Designing a minibinder against an archaeal haloacid dehalogenase

A methionine, long, flexible and oily, sits on a helix of the haloacid dehalogenase from a Thermoprotei archaeon. Small alanines and other nonpolar residues lie around it, with charged side chains farther out. This surface is the target of a 63-residue minibinder.

Target sequence: MFKRGCREEIDTRRFRAKLMLVMALLKELKLRVENNAEVVRRSRARLLERARVIRERFGESYAARLFKEARSYEVVEAHLRYVSALLERLLIRLETLVVAGSIFEAAALASQVVRELKRSLVYKMPQFGVVVDEVDRASRELVEVSRSAGYAPSKSVVSEEAKRILREAEALVASQEMENR

Starting binder: DEIDELLNADLDDSDDNAQLIAIARLYRLYKRSGDPEIRERARKKLREFFKTQYGLADDDFDD

A model of the two together, with the target as the first chain:
Amino acid sequence: MFKRGCREEIDTRRFRAKLMLVMALLKELKLRVENNAEVVRRSRARLLERARVIRERFGESYAARLFKEARSYEVVEAHLRYVSALLERLLIRLETLVVAGSIFEAAALASQVVRELKRSLVYKMPQFGVVVDEVDRASRELVEVSRSAGYAPSKSVVSEEAKRILREAEALVASQEMENR
Amino acid sequence: DEIDELLNADLDDSDDNAQLIAIARLYRLYKRSGDPEIRERARKKLREFFKTQYGLADDDFDD
């Protein structure tokens, strides 16, 4: 153990700098997700206005497809709001870990959550793929440095914390949905 | 125009949130821009920031 530390000395300044870059990219992703959610909200509003005009002029059956499309936009917006909440909770936790000096845990947590996000966001909305890939690569590089140096945190601890962040984001969105109904 | 504003922005005057967003955008310019002059300007700005804020040596910055 002690001899491994000498062989595995990490430049913590470089590690912290790259972790800050990961957090910066996550903030940019969150902003892009929020902007996209607003575009979807406005598009839905325009579609509903058109649907109401068609219903008024031609009857419910002529407008039905447009109302169905508007519901699809609502689902997309809800997913984007969930991703924004997820990124917000992740960033808050990463900031706490960094202040506490737990930089290896922060890198592992970021990598785990980003992997889940890559599966759920990029598959459905490929326009986020480039930014998500950038964050994924940067966070994985940090995890590999950490693992190679013998500082990798417990996978079960990191996985449990990631699941908690996912559940917190789900709860936040569910609470917002109740209020908007 | 937005690129010039980003490349000329004073990162030290930004609040923490604006600073992080600017760093992310400079990094993406460095990695993605098709214009070599823009990539180099972004790289230099990032290098100076990380040197100032994290004490990185000039050769430590290049990923």
């Amino acid at each position: 153990m002690f001899k491994r530390g000498c062989r595995e000395e990490i430049d913590t300044r470089r590690f912290r700098a790259k972790l800050m870059l990961v957090m910066a990219l996550l903030k940019e992703l969150k902003l892009r997700v929020e902007n996209n959610a607003e575009v979807v909200r406005r598009s839905r509003a325009r579609l509903l206005e058109r649907a109401r005009v068609i219903r008024e002029r031609f009857g419910e059956s002529y407008a039905a497809r447009l109302f169905k499309e508007a519901r699809s936009y609502e689902v997309v917006e809800a997913h984007l709001r969930y991703v924004s909440a997820l990124l917000e909770r992740l960033l808050i936790r990463l900031e706490t870990l960094v202040v506490a000096g737990s930089i290896f845990e922060a890198a592992a947590l970021a990598s785990q959550v980003v992997r889940e996000l890559k599966r759920s966001l990029v598959y459905k909305m490929p326009q986020f793929g480039v930014v998500v890939d950038e964050v994924d690569r940067a966070s994985r590089e940090l995890v590999e440095v950490s693992r190679s140096a013998g500082y990798a945190p417990s996978k079960s601890v990191v996985s449990e914390e990631a699941k908690r962040i996912l559940r917190e984001a789900e709860a936040l969105v569910a609470s917002q949905e109740m209020e908007n109904r | 125009d937005e690129i010039d504003e980003l490349l000329n922005a004073d990162l030290d005057d930004s609040d923490d949130n604006a600073q992080l967003i600017a760093i992310a955008r400079l990094y993406r310019l460095y990695k993605r821009s098709g214009d070599p002059e823009i990539r180099e300007r972004a790289r230099k700005k990032l290098r100076e920031f990380f040197k100032t804020q994290y004490g990185l040596a000039d050769d430590d910055f290049d990923d």

Nothing here is measured: all structures and outcomes come from computer prediction.

The binder starts with its second helix against target residues from M20 to L31, also reaching V130, V131 and E134. Its third helix meets the target's R16, A17 and M20, and the following loop touches R13 and R14. Each design below mutates the parent sequence, meaning the best binder so far, and is compared with it.

1. Predicted binding after L56H is worse than that of the parent sequence. In the binder's loop, leucine rests against target R13 and R14. Histidine hydrogen-bonds to R14 but leaves R13. Binder D59 gains a salt bridge to R14, while binder R25 and F50 lose packing on target E28 and M20. The new polar contacts apparently do not repay the lost packing.

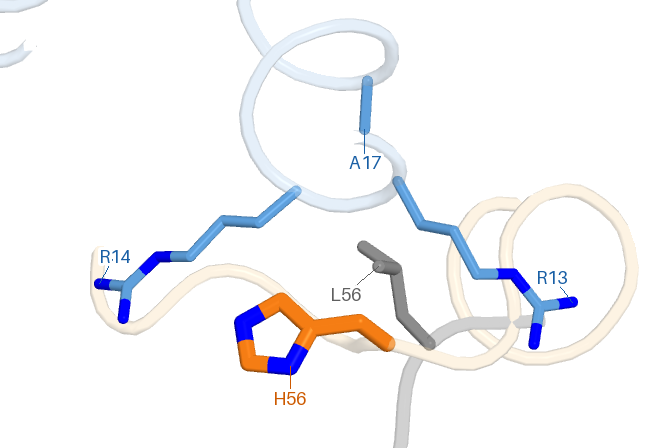
L56H near target R13, R14 and A17, with the old side chain gray, the new one orange and target residues blue. The close-ups each come from a single predicted structure, whose polar contacts are dashed; the text follows the consensus of the predictions, so the two can differ.

2. Consider F50Y. The predicted affinity falls sharply, and the binder has no reliable placement on the target. Phenylalanine, in the third helix, lies on target A17 and M20. Tyrosine adds only a hydroxyl, which may find neither room nor a hydrogen-bond partner in this nonpolar spot.

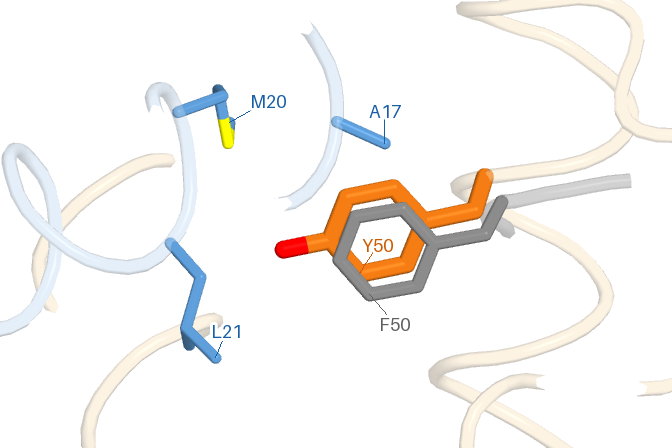
F50Y with target A17, M20 and L21.

3. Together, L20I and F50L seem to strongly disfavor complex formation in the model, leaving the pose uncertain. Binder L20 covers target M20, A24 and K27 from the second helix, and F50 shares M20. Both replacements are hydrophobic, so shape is the likelier problem, though either mutation could be responsible.

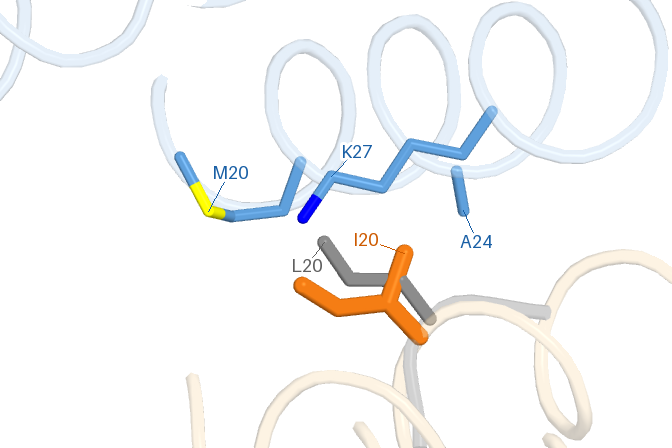
L20I with target M20, A24 and K27.

4. With L20Y, binding is predicted to be far better. Tyrosine keeps leucine's contacts with target M20, A24 and K27 and extends to M23. A flat ring probably covers these methionines and the lysine's hydrocarbon stem better than a branched side chain does. L20Y joins the parent sequence.

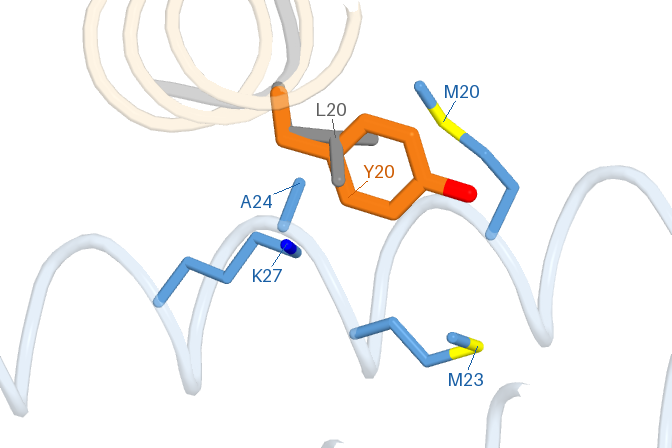
L20Y with target M20, M23, A24 and K27.

5. Take Y20H with I21V. The computed affinity is about unchanged. Histidine gives up target M23 but hydrogen-bonds to K27, and valine only grazes target E28 and L31, whereas isoleucine lies against K27 and E28. Binder R28 gains a salt bridge to target E28, and binder I23 leaves target A24. Polar gains may offset the thinner packing. The parent sequence stays.

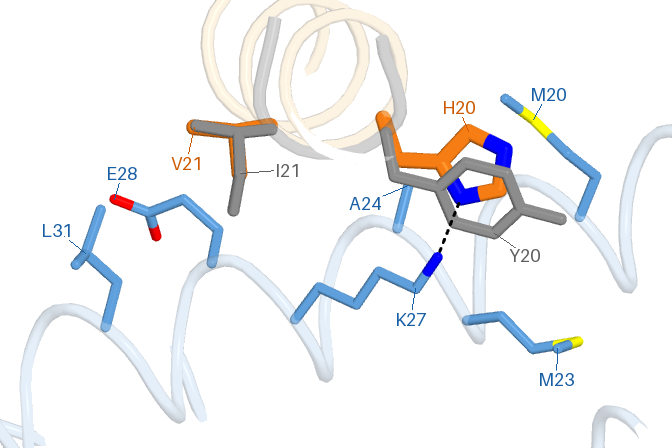
Y20H and I21V with target M20, M23, A24, K27, E28 and L31.

6. The pair A24Q and R25Q is predicted to strongly disfavor the complex, and no dependable pose emerges. Binder A24 nestles against target A24, L25 and E28, while binder R25 forms a salt bridge with E28. Glutamine may crowd the first position and removes the charge from the second; the effects cannot be separated.

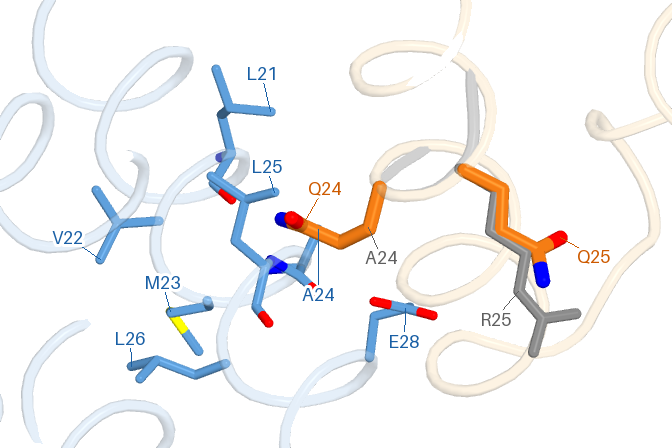
A24Q and R25Q laid onto the earlier pose, with target A24, L25 and E28.

7. After Y27I and G55E, modelled binding is much worse, with no settled arrangement of the chains. Binder Y27 spreads over target L21 and L25, and the backbone of loop residue G55 hydrogen-bonds to target R13. Isoleucine may cover the leucines poorly, or glutamate may resist a backbone shape that glycine allows.

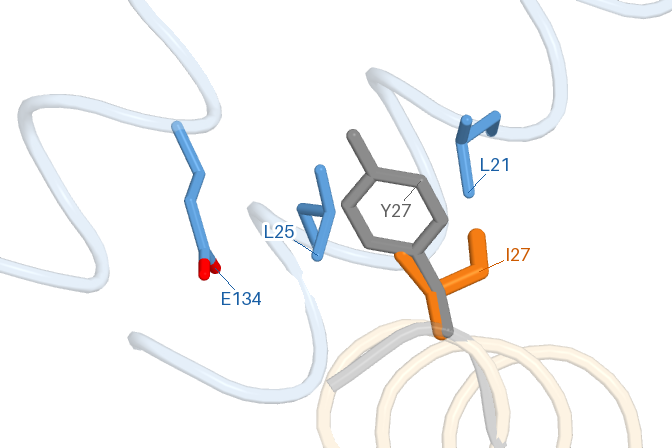
Y27I laid onto the earlier pose, with target L21, L25 and E134.

8. Consider I21V with L56H. The expected affinity drops steeply, and the model cannot place the binder with confidence. In the parent sequence, I21 contacts target K27 and E28, and L56 contacts target R13, R14 and A17. L56H is already unfavorable alone in design 1, and trimming position 21 may compound that by loosening the other end of the interface.

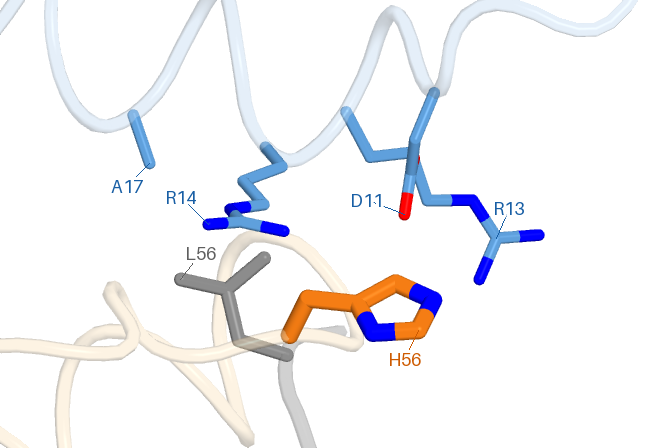
L56H with target D11, R13, R14 and A17.

9. Combining R28L and D63Q seems to favor the predicted complex. Binder R28 forms a salt bridge with target E134 but sits near the like charge of target R32. Leucine sheds both interactions and fits against target L25, V131 and E134, while binder Y27, K31 and R32 also settle onto E134. Position 63 has no lasting target contact either way, so nonpolar packing at 28 is the likelier cause, although it is not tested alone. Both mutations carry forward.

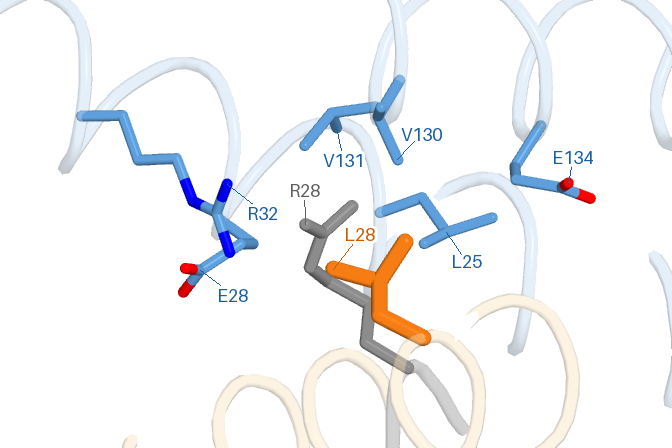
R28L with target L25, E28, R32, V130, V131 and E134.

10. With N17S and R25D, predicted binding is far worse. Binder N17 only brushes target K27, and serine holds no contact. Aspartate at 25 replaces the salt bridge to target E28 with two neighboring negative charges, and binder R32 loses packing on target E134. The charge reversal is a plausible cause, but the mutations arrive together.

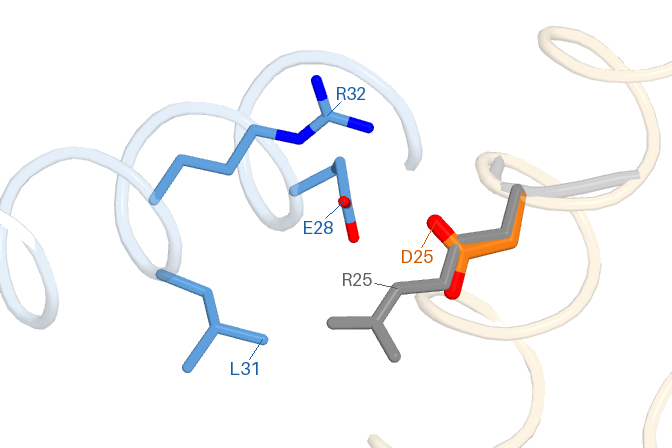
R25D with target E28, L31 and R32.

11. Take I23V with R32H. The modelled affinity is neither raised nor lowered appreciably. Valine keeps isoleucine's contacts with target M20 and A24. Histidine still lies on target V130 and E134, trading the salt bridge to E134 for a hydrogen bond and removing a positive charge near target R137. These changes may balance out, and neither mutation is kept.

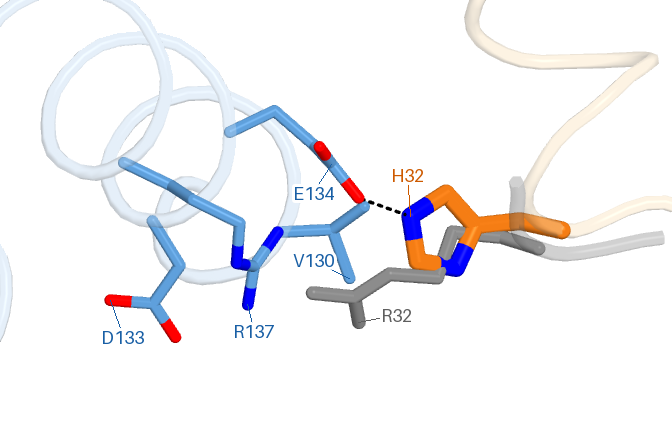
R32H with target V130, D133, E134 and R137.

12. Together, A24L and R25H strongly disfavor complex formation in the prediction, which yields no trustworthy pose. As in design 6, a larger residue replaces the alanine facing target A24, L25 and E28, and the arginine paired with E28 disappears. Crowding, lost charge pairing or both could explain it.

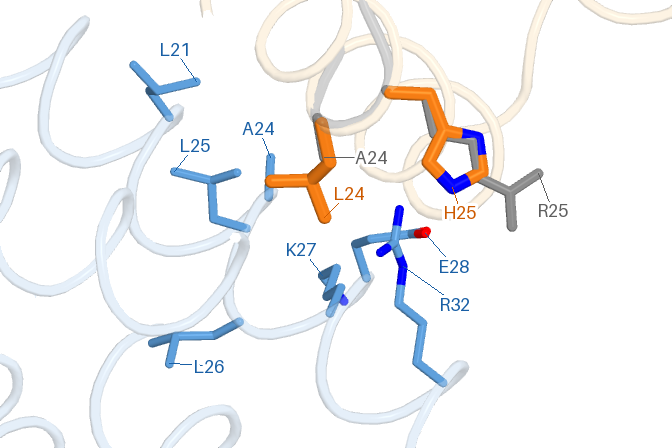
A24L and R25H laid onto the earlier pose, with target A24, L25 and E28.

13. Binding after R43Y and K44Q is predicted to be better. Neither original residue, both in the third helix, keeps contact with the target, nor does Q44. Y43, however, meets M1 at the target's N terminus, and binder Y30, L46 and F50 now touch it too. This hydrophobic cluster may outweigh the packing lost by binder Y27 on target E134 and binder D60 on target R14. Both mutations enter the parent sequence.

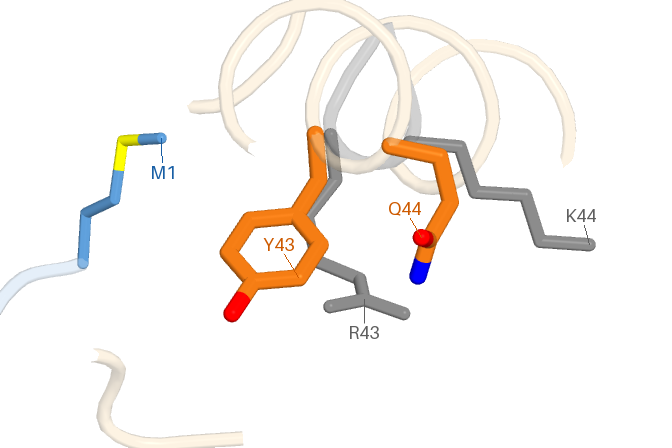
R43Y and K44Q with target M1.

14. Consider F49P with D60T. The computed affinity is greatly lowered. Proline loses phenylalanine's contact with target M20 and may distort the third helix. In the loop, threonine loses aspartate's salt bridge to target R14 and its backbone hydrogen bond to target K3. Binder D59 takes over the salt bridge, but binder Y30 and Y43 let go of target M1. Either mutation could drive the loss.

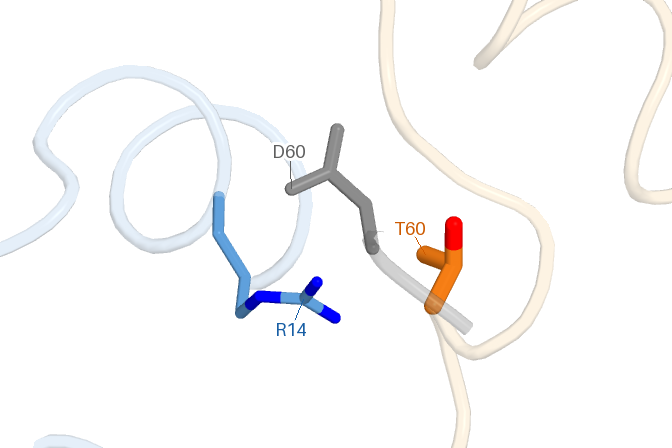
D60T near target R14, with the old binder laid onto the new pose.

15. The pair K31H and F61E seems to strongly disfavor the modelled complex, whose geometry becomes uncertain. Binder K31 lies against target E134, near R137, and binder F61 covers target M1 and F2. A charged glutamate should suit that oily terminus poorly, though the histidine may also contribute.

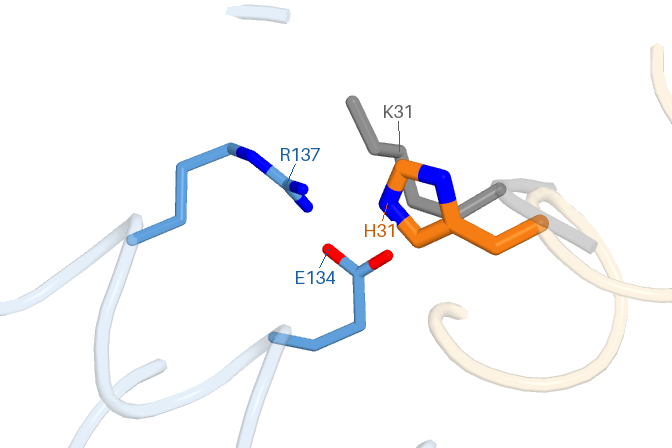
K31H laid onto the earlier pose, with target E134 and R137.

16. With A24I, binding is expected to be far worse. Isoleucine still touches target A24 and E28 but loses L25. Nearby, binder I21 comes away from target K27 and E28, and binder I23 from target A24, although binder Y27 gains a hydrogen bond to target E134. The extra bulk appears to wedge the helices apart, which would also fit designs 6 and 12.

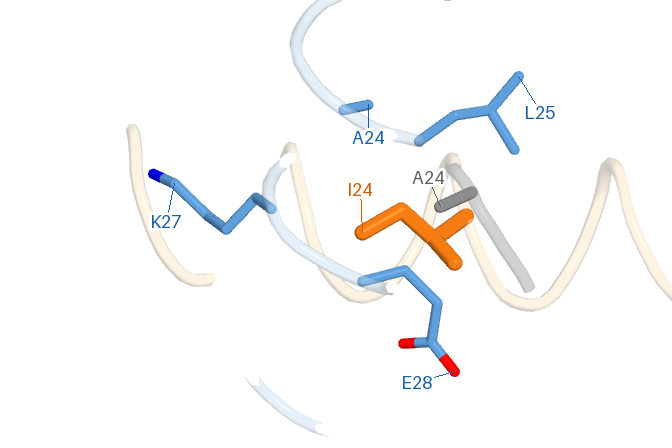
A24I with target A24, L25, K27 and E28.

17. Take F50I. The predicted affinity is lowered. Phenylalanine now bridges target M1, F2, A17 and M20, whereas isoleucine only skims A17 and M20. Binder Y30 and Y43 also lose target M1, and binder Y20 loses target M23. Alongside designs 2 and 3, this suggests a site that fits a plain aromatic ring.

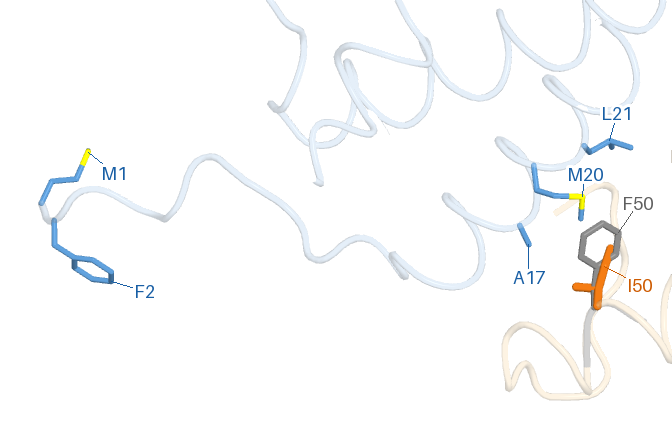
F50I with target M1, F2, A17, M20 and L21.

18. In the model, Y43I seems to disfavor complex formation. Isoleucine does not hold target M1 as tyrosine does, and binder Y30, L46 and F50 lose it as well. Because only position 43 changes, this supports a role for the tyrosine in design 13, perhaps through the reach of its ring.

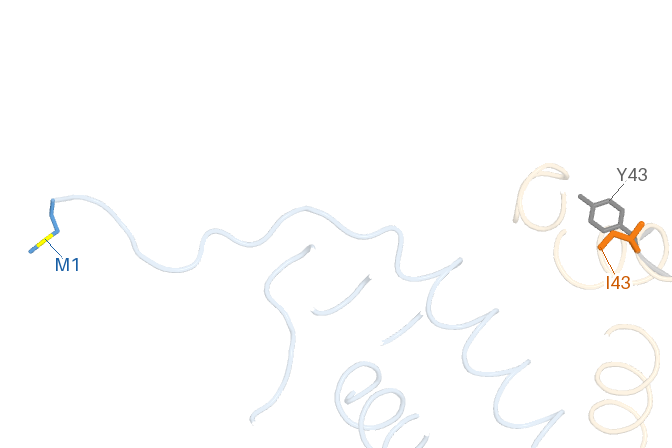
Y43I with target M1.

The best binder overall is design 13, carrying L20Y, R28L, R43Y, K44Q and D63Q. It is predicted to bind far better than the starting binder, with a confidently modelled interface.

Final binder: DEIDELLNADLDDSDDNAQYIAIARLYLLYKRSGDPEIRERAYQKLREFFKTQYGLADDDFDQ

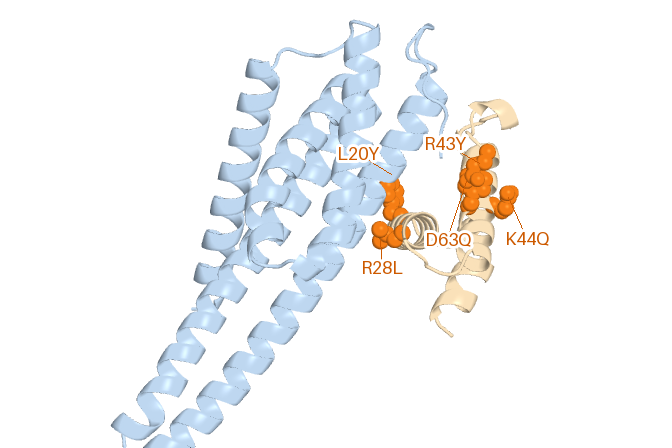
The final complex, with the target pale blue, the binder pale orange and side chains that differ from the start as orange spheres.

The predictions favor aromatic rings around the target's methionines. Binder Y20 covers the stretch from target M20 to K27, with histidine tolerated alongside I21V. Binder F50 spans target M1, F2, A17 and M20, and binder Y43 helps enclose M1. Binder F49, Y54 and F61 extend this surface, though none is tested alone.

Along the second helix, the predictions favor a small alanine at binder position 24, and probably leucine at 28 against target L25 and V131 and a positive charge at 25 opposite target E28. Positions 23 and 32 appear more forgiving. In the loop, leucine is preferred to histidine at 56, beside target R13 and R14.

They argue against bulk at binder position 24, a hydroxyl on the ring at 50, and isoleucine at 43 or 50. Paired mutations also caution against a negative charge at 25 or 61 and proline at 49. On this target, close nonpolar fit appears to matter more than an extra hydrogen bond.